# Nanobody variants against a Fels-1 prophage protein-like target

The target is the Fels-1 Prophage Protein-like protein from Betaproteobacteria.

Target sequence: MSKTLLITMLLTSTSLFASGLDYKPGAICDKKAGFCADMQGVSVALTKEYLGAKAEQKLMDRINKVGAADFDPTWFTMSGGLTCKTKEKTCWSSRYGDKVDAKATKTLFGS

Starting nanobody, numbered sequentially along the chain: DVQLQASGGGSVQAGGSLRLSCVASQNISDKYDMGWYRQVPGSQRERVALIGGEKISYAGSVEGRFTISRDNAKNSIYLQMNNLKPEDSAVYYCRAQRDLTYWGQGTQVTVSS

This is the structural model for those sequences.
Amino acid sequence: MSKTLLITMLLTSTSLFASGLDYKPGAICDKKAGFCADMQGVSVALTKEYLGAKAEQKLMDRINKVGAADFDPTWFTMSGGLTCKTKEKTCWSSRYGDKVDAKATKTLFGS
Amino acid sequence: DVQLQASGGGSVQAGGSLRLSCVASQNISDKYDMGWYRQVPGSQRERVALIGGEKISYAGSVEGRFTISRDNAKNSIYLQMNNLKPEDSAVYYCRAQRDLTYWGQGTQVTVSS
């Protein structure tokens, strides 16, 4: 007597889009937006290191277009709405500051 | 990414009105959260008024007296300031953000008693 063998799908092919944030020690990178940030804010150096020279050049072009004096590296929003203010040592899960993002806050600021 | 130019500051007696303008170098439509901040020497810039998408918010100290508005055809935001008080004296800055934050140069508002 043989029972019907159920084929177990070992792995569902989930389409992983590289639109998520990449968490590094002390830093968060957003490949889609093209920048990385640390506890001091948007970092050209970390953007080059983790995302490459093309990403660095694009970030520098964006900053130079408006002038470095007008650019504020300490306040930024990443894909998905993650918003950080380094002067407040806090990240929130939306640009409106509704809910603290504990993971991002700990990653950048250690708390 | 935008360059911002703020204007419309000046001197006025208490109880008077001023209208600030902030012109962006490119289309600011719904993509940008825009706002007005102000700063007195020795302090951080404080929020005055924000406009982003459908949300408008004001600092409690200016609510009912100041009105922020957006004119996308002119790539501009405005701050209508009525019933001005001496404590409203500050340098006013325009801010724009999508992912990155950019500031305009300030425009001085001075309210004499």
């Amino acid at each position: 007597m043989s029972k019907t063998l159920l084929i177990t799908m070992l792995l569902t092919s989930t389409s992983l889009f590289a639109s998520g944030l990449d968490y590094k020690p002390g830093a968060i990178c957003d490949k889609k937006a093209g920048f990385c940030a640390d506890m001091q804010g948007v970092s050209v150096a970390l953007t080059k290191e983790y995302l490459g020279a093309k990403a660095e050049q694009k970030l520098m072009d964006r900053i130079n277009k408006v002038g470095a004096a007008d650019f504020d590296p300490t306040w930024f929003t990443m894909s998905g709405g993650l918003t950080c203010k380094t002067k407040e040592k806090t990240c929130w899960s939306s640009r409106y500051g509704d809910k603290v993002d504990a993971k991002a806050t700990k990653t950048l600021f250690g708390s | 990414d935008v360059q911002l130019q703020a204007s419309g500051g000046g001197s006025v007696q208490a109880g008077g009105s001023l209208r600030l303008s902030c012109v962006a170098s490119q289309n600011i439509s719904d993509k940008y959260d825009m706002g007005w901040y102000r700063q007195v020497p020795g302090s951080q810039r404080e929020r005055v008024a924000l406009i982003g998408g459908e949300k408008i918010s004001y600092a409690g100290s200016v609510e009912g007296r100041f009105t922020i508005s957006r004119d996308n055809a002119k790539n501009s935001i405005y701050l209508q300031m009525n019933n001005l008080k001496p404590e409203d004296s500050a340098v006013y800055y325009c801010r724009a953000q999508r992912d990155l934050t950019y500031w305009g140069q300030g425009t001085q508002v001075t309210v004499s008693s």

All structures and binding changes described here are computed predictions, not measurements.

1. What does R98D do, given that binder Arg98 in CDR3 lies near the like-charged target Arg62 and hydrogen-bonds through its backbone to target Arg95? Predicted binding is essentially unchanged, so the starting design remains the baseline. The aspartate forms a salt bridge with target Arg62, but the backbone bond goes and binder Asp1 loses its own bridge to that arginine. Gain and losses may cancel.

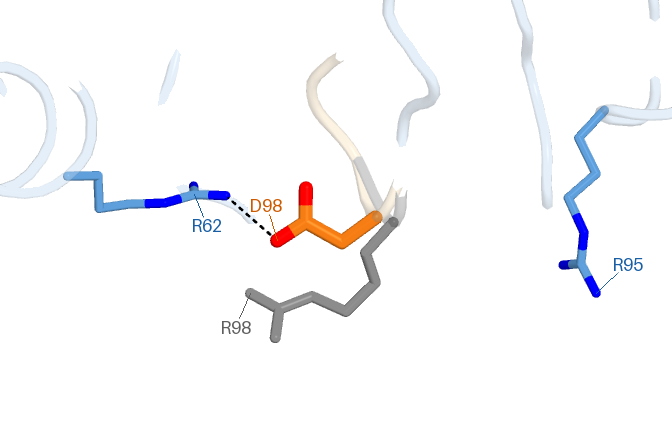
R98D with target Arg62 and Arg95, showing the old side chain in gray, the new in orange and target residues in blue. In every panel, a dashed line is a polar contact in that particular model; the description keeps to bonds found in a majority of the models.

2. Binder Asp33 in CDR1 rests against target Arg95 and forms a salt bridge with it; how does D33Q fare? The swap is computed to be favorable and enters the baseline. Glutamine keeps the packing without the bridge, while new hydrogen bonds join binder Gln3 to the target Val66 backbone and the binder Gln97 backbone to target Arg95. These may outweigh the lost charge pair.

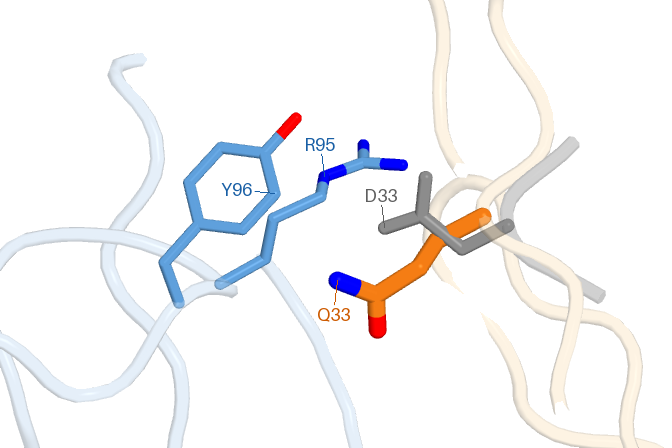
D33Q with target Arg95 and Tyr96.

3. What happens with K55F and R98Y together, where binder Lys55 in CDR2 touches target Tyr96 and binder Arg98 neighbors target Arg62 and Arg95? Predicted binding is reduced, and the baseline stands. Phenylalanine still touches target Tyr96, and tyrosine keeps the backbone bond to target Arg95 while removing the like charge. These contacts do not explain the decline.

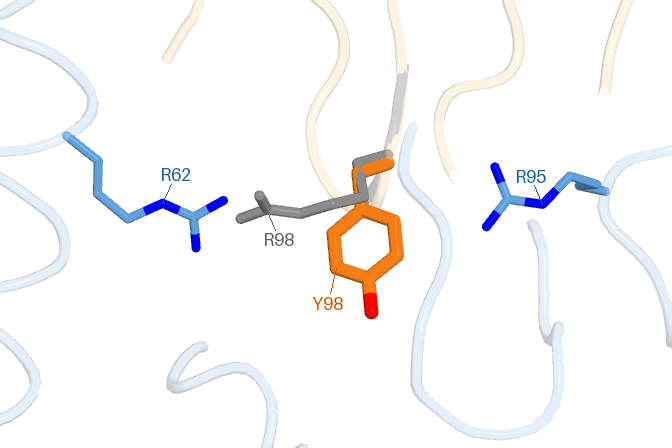
R98Y with target Arg62 and Arg95.

4. How does K55R with Q97E compare, when binder Lys55 lies against target Tyr96 and binder Gln97 in CDR3 hydrogen-bonds to target Thr77 and Arg95? The pair is predicted to be neutral and is not kept. Arginine adds a salt bridge to target Asp98, while glutamate keeps the bond to target Thr77 and trades its backbone bond to target Arg95 for a bridge. The cost of stripping water from these charges may offset their pairing.

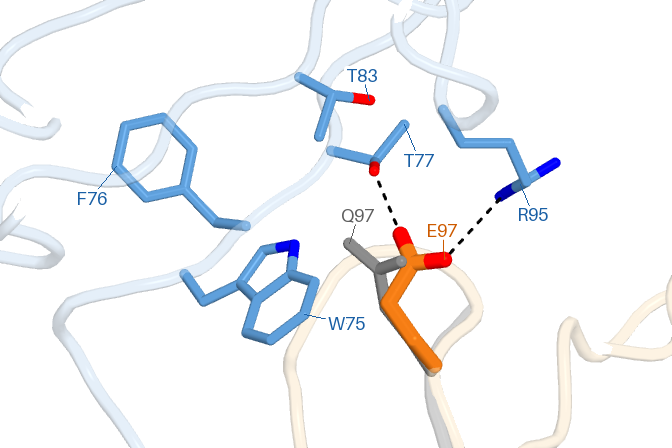
Q97E with target Trp75, Phe76, Thr77 and Arg95.

5. Binder Asp99 in CDR3 touches target Phe35, pairs with target Arg62 and bonds backbone to backbone with target Thr77; what follows from D99E? This variant is predicted to be harmful and is dropped. Glutamate retains all three contacts, so the cause is unclear, though its extra methylene may fit less comfortably.

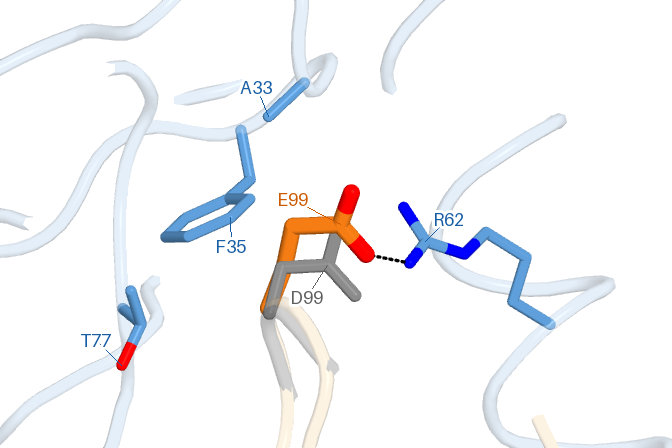
D99E with target Phe35, Arg62 and Thr77.

6. With binder Gln33 in place, what comes of R98D, replacing the arginine beside target Arg62 and Arg95? Here it is computed to be unfavorable, so arginine stays. The aspartate bridges to target Arg62 but loses the backbone bond to target Arg95. Binder Asp1 leaves target Arg62, and binder Gln3 loses its bond to target Val66, suggesting that the new bridge unsettles the binder's N-terminus.

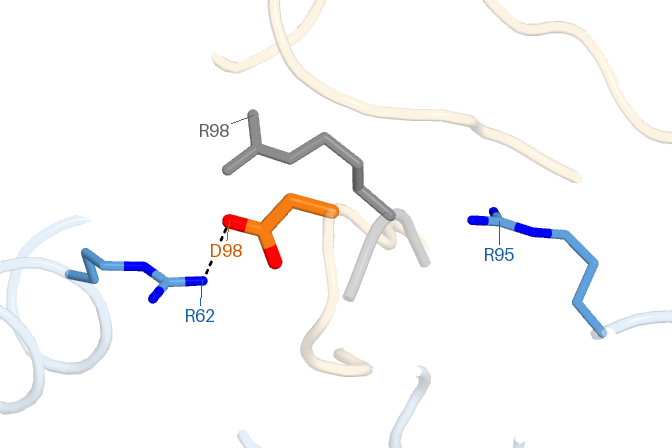
R98D beside target Arg62 and Arg95.

7. Binder Leu100 in CDR3 nestles against target Phe35, Arg62 and Phe71; what is the effect of L100I? Predicted binding is sharply reduced, and leucine stays. The complex cannot be modelled reliably, so the new contacts are unknown. Branching nearer the backbone may fit this site poorly.

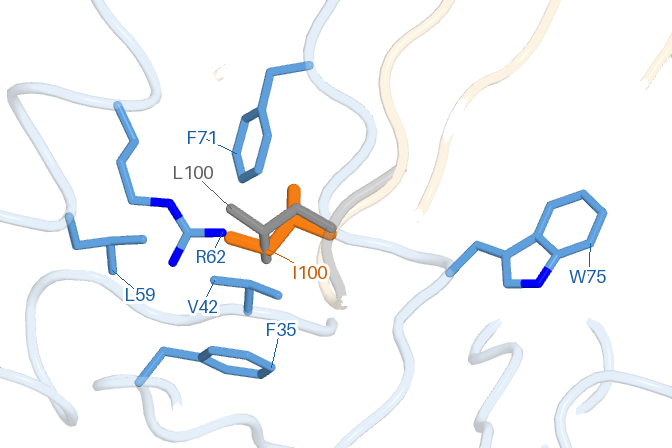
L100I with target Phe35, Val42, Arg62 and Phe71.

8. And L100M, at the same site against target Phe35, Arg62 and Phe71? It is predicted to be strongly deleterious and is also discarded. Again no dependable binding arrangement emerges. With two hydrophobic replacements faring badly, the site probably depends on leucine's particular shape.

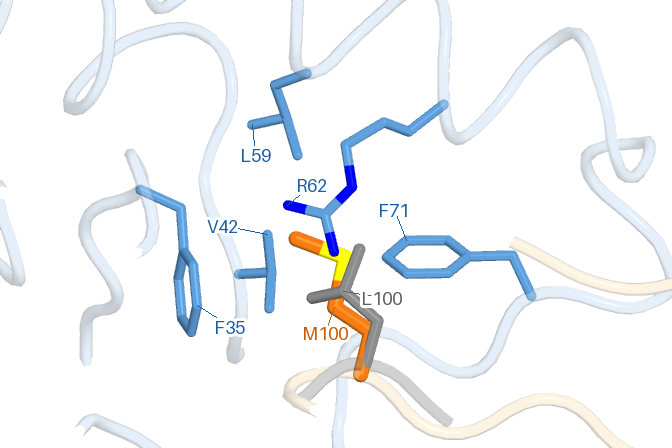
L100M with target Phe35, Val42, Arg62 and Phe71.

9. Binder Tyr32 in CDR1 only grazes target Arg95; what does Y32E do? The swap is computed to be highly unfavorable and is rejected. The binder's placement becomes uncertain, which so slight a contact does not explain. The ring may support the binder's own loops.

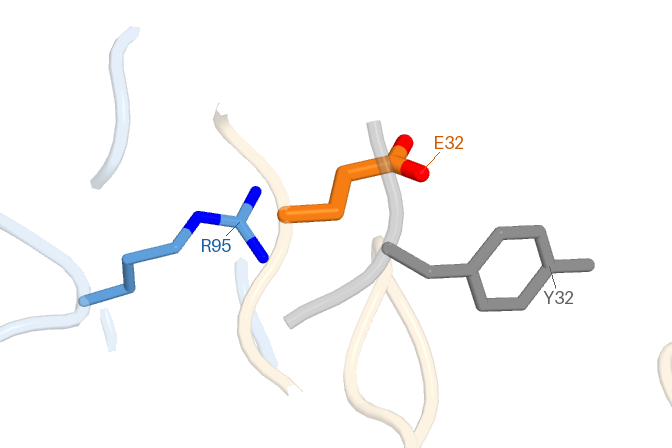
Y32E with target Arg95.

10. How does T101Q fare, given that binder Thr101 in CDR3 lies against target Asp72 and Trp75 and hydrogen-bonds to the backbone of each? It is predicted to be very harmful, so threonine remains. No trustworthy contacts can be assigned, but glutamine is plausibly too long where the two backbones run so close.

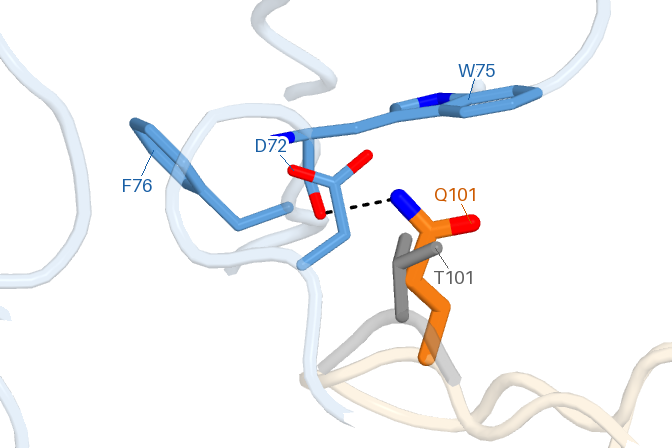
T101Q with target Asp72, Trp75 and Phe76.

11. What about K55R with Q97A, replacing the lysine on target Tyr96 and the glutamine bonded to target Thr77 and Arg95? Predicted binding is improved, and both swaps join the baseline. Arginine keeps the packing and bridges to target Asp98. Alanine retains only the backbone bond to target Arg95, whose own backbone gains a bond from binder Gln33. Neither swap is tested alone, but comparison with variant 4 favors alanine over glutamate alongside binder Arg55, perhaps because a small, uncharged residue settles in more easily.

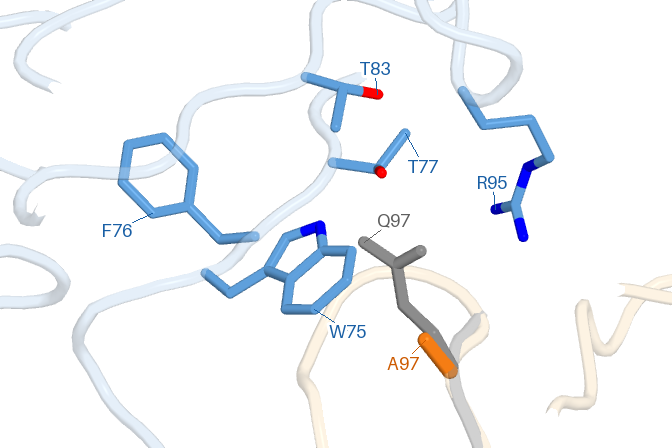
Q97A with target Trp75, Phe76, Thr77 and Arg95.

12. Binder Ser57 in CDR2 makes no lasting contact with the target; what does S57E bring? The swap is predicted to be beneficial and is carried forward. Although the glutamate sits near the like-charged target Asp98, binder Leu50 now touches target Tyr96 and binder Leu100 reaches target Val42. The benefit may come indirectly from closer seating.

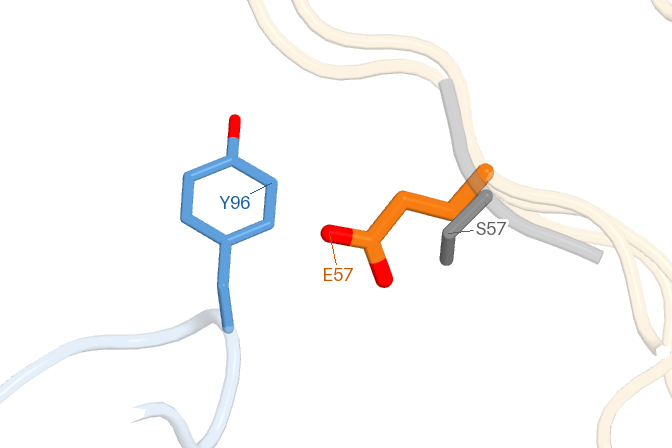
S57E with target Tyr96.

13. What results from R98D plus D99E, where binder Arg98 adjoins target Arg62 and Arg95, and binder Asp99 contacts target Phe35, Arg62 and Thr77? Predicted binding is greatly reduced, and neither swap is kept. Both acids bridge to target Arg62 and binder Glu57 meets target Tyr96, but binder Asp1 loses target Arg62 and binder Gln3 its bond to target Val66. Too many acids may be competing for one arginine.

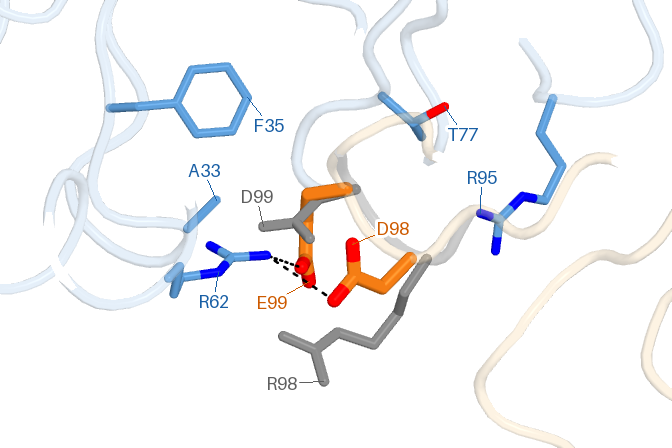
R98D and D99E with target Phe35, Arg62, Thr77 and Arg95.

14. Binder Gln33 touches target Arg95 and bonds to its backbone, while binder Asp99 meets target Phe35, Arg62 and Thr77; how does Q33D with D99E compare? The combination is computed to be unfavorable, leaving the baseline intact. The aspartate trades that bond for a salt bridge and also engages target Tyr96, and the glutamate keeps all three partners. However, binder Lys31 loses a backbone bond to target Arg95 and binder Leu100 leaves target Val42, which may outweigh the gains.

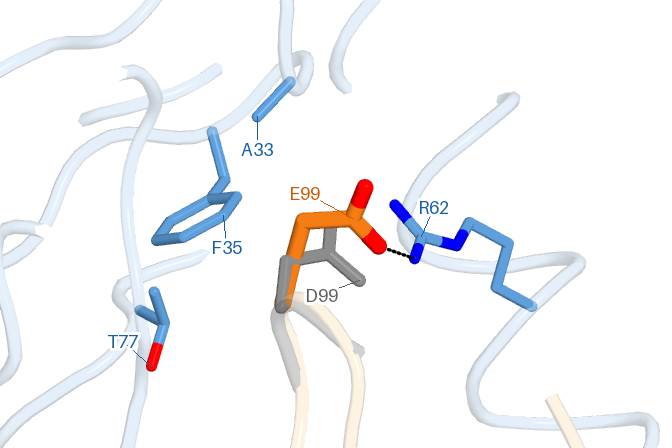
D99E beside target Phe35, Arg62 and Thr77.

15. On the present baseline, what does R98D alone do at the position next to target Arg62 and Arg95? It is predicted to be deleterious and is set aside. Aspartate bridges to target Arg62 and keeps its backbone bond, but binder Asp1 gives up its bridge and touches target Lys65. Binder Gln3 stops packing against target Val66, and binder Lys31 loses its bond to target Arg95. Again, one bridge seems to displace another.

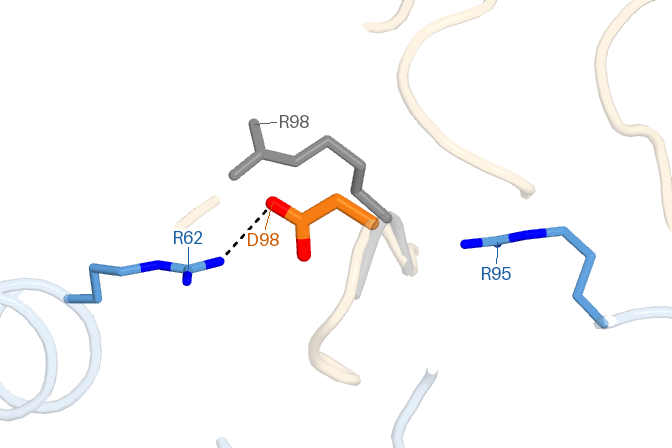
R98D near target Arg62 and Arg95.

16. Binder Ser29 in CDR1 has no stable partner on the target; what follows from S29V? This variant is predicted to be very harmful, so serine stays. Valine finds no partner either, yet binder Asp1 moves from target Arg62 to Lys65 and binder Gln3 loses its bond to target Val66. The branched side chain may reshape CDR1 and shift the N-terminus.

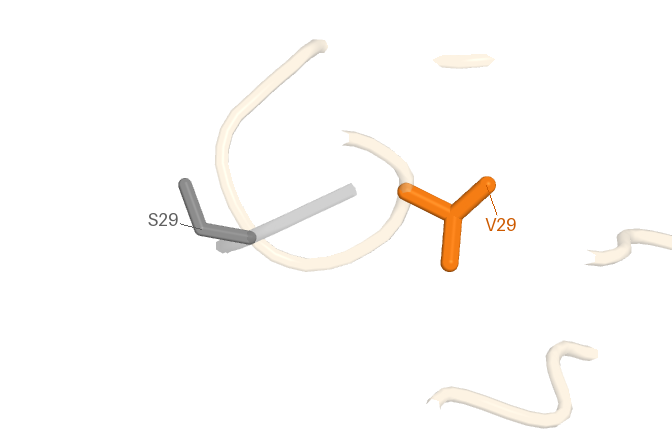
S29V with the old binder overlaid on the new pose and no target residue near enough to draw.

17. How do Q33D and R98D fare together, when both old residues hydrogen-bond with target Arg95 and binder Arg98 also lies near target Arg62? They are computed to be strongly unfavorable and are dropped. The aspartates bridge to target Arg95 and Arg62 respectively, while binder Asp1 loses target Arg62 and binder Gln3 its bond to target Val66. The decline exceeds that of variant 15, suggesting that Q33D adds a cost despite its bridge.

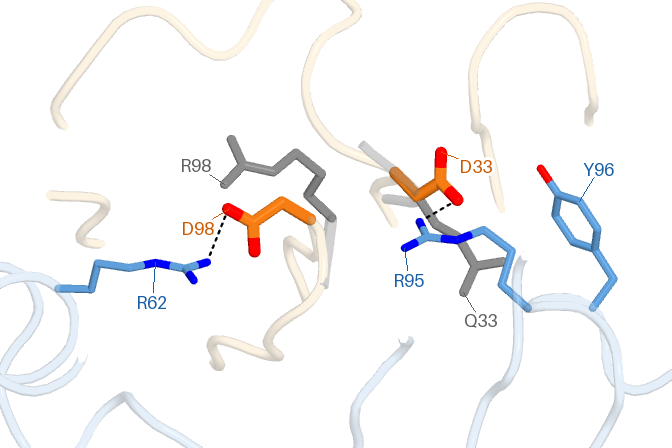
Q33D and R98D with target Arg62, Arg95 and Tyr96.

The best design overall carries D33Q, K55R, S57E and Q97A, and its predicted binding is greatly improved over the start.

Final sequence: DVQLQASGGGSVQAGGSLRLSCVASQNISDKYQMGWYRQVPGSQRERVALIGGERIEYAGSVEGRFTISRDNAKNSIYLQMNNLKPEDSAVYYCRAARDLTYWGQGTQVTVSS

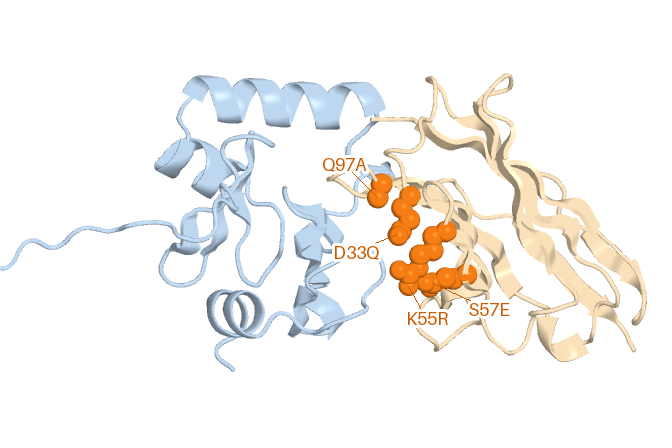
The final complex, with the target pale blue, the binder pale orange and side chains that differ from the start as orange spheres.

The predictions favor an interface built on binder residues 99 to 103: a short acid, Asp99, for target Arg62; Leu100 against target Phe35, Val42 and Phe71; compact Thr101 along target Asp72 and Trp75; and the aromatic Tyr102 and Trp103, which are never varied. Around target Arg95, Tyr96 and Asp98, they favor neutral Gln33, Arg55 together with small Ala97, and acidic Glu57 on the binder.

They disfavor the replacements tried for binder Leu100 and Thr101, a longer acid at 99, and valine at 29 or glutamate at 32, although those two positions have little or no target contact. They also favor keeping binder Arg98 and the bridge from binder Asp1 to target Arg62. Aspartate at binder position 33 or 98 pairs with a target arginine, yet brings no predicted gain in binding.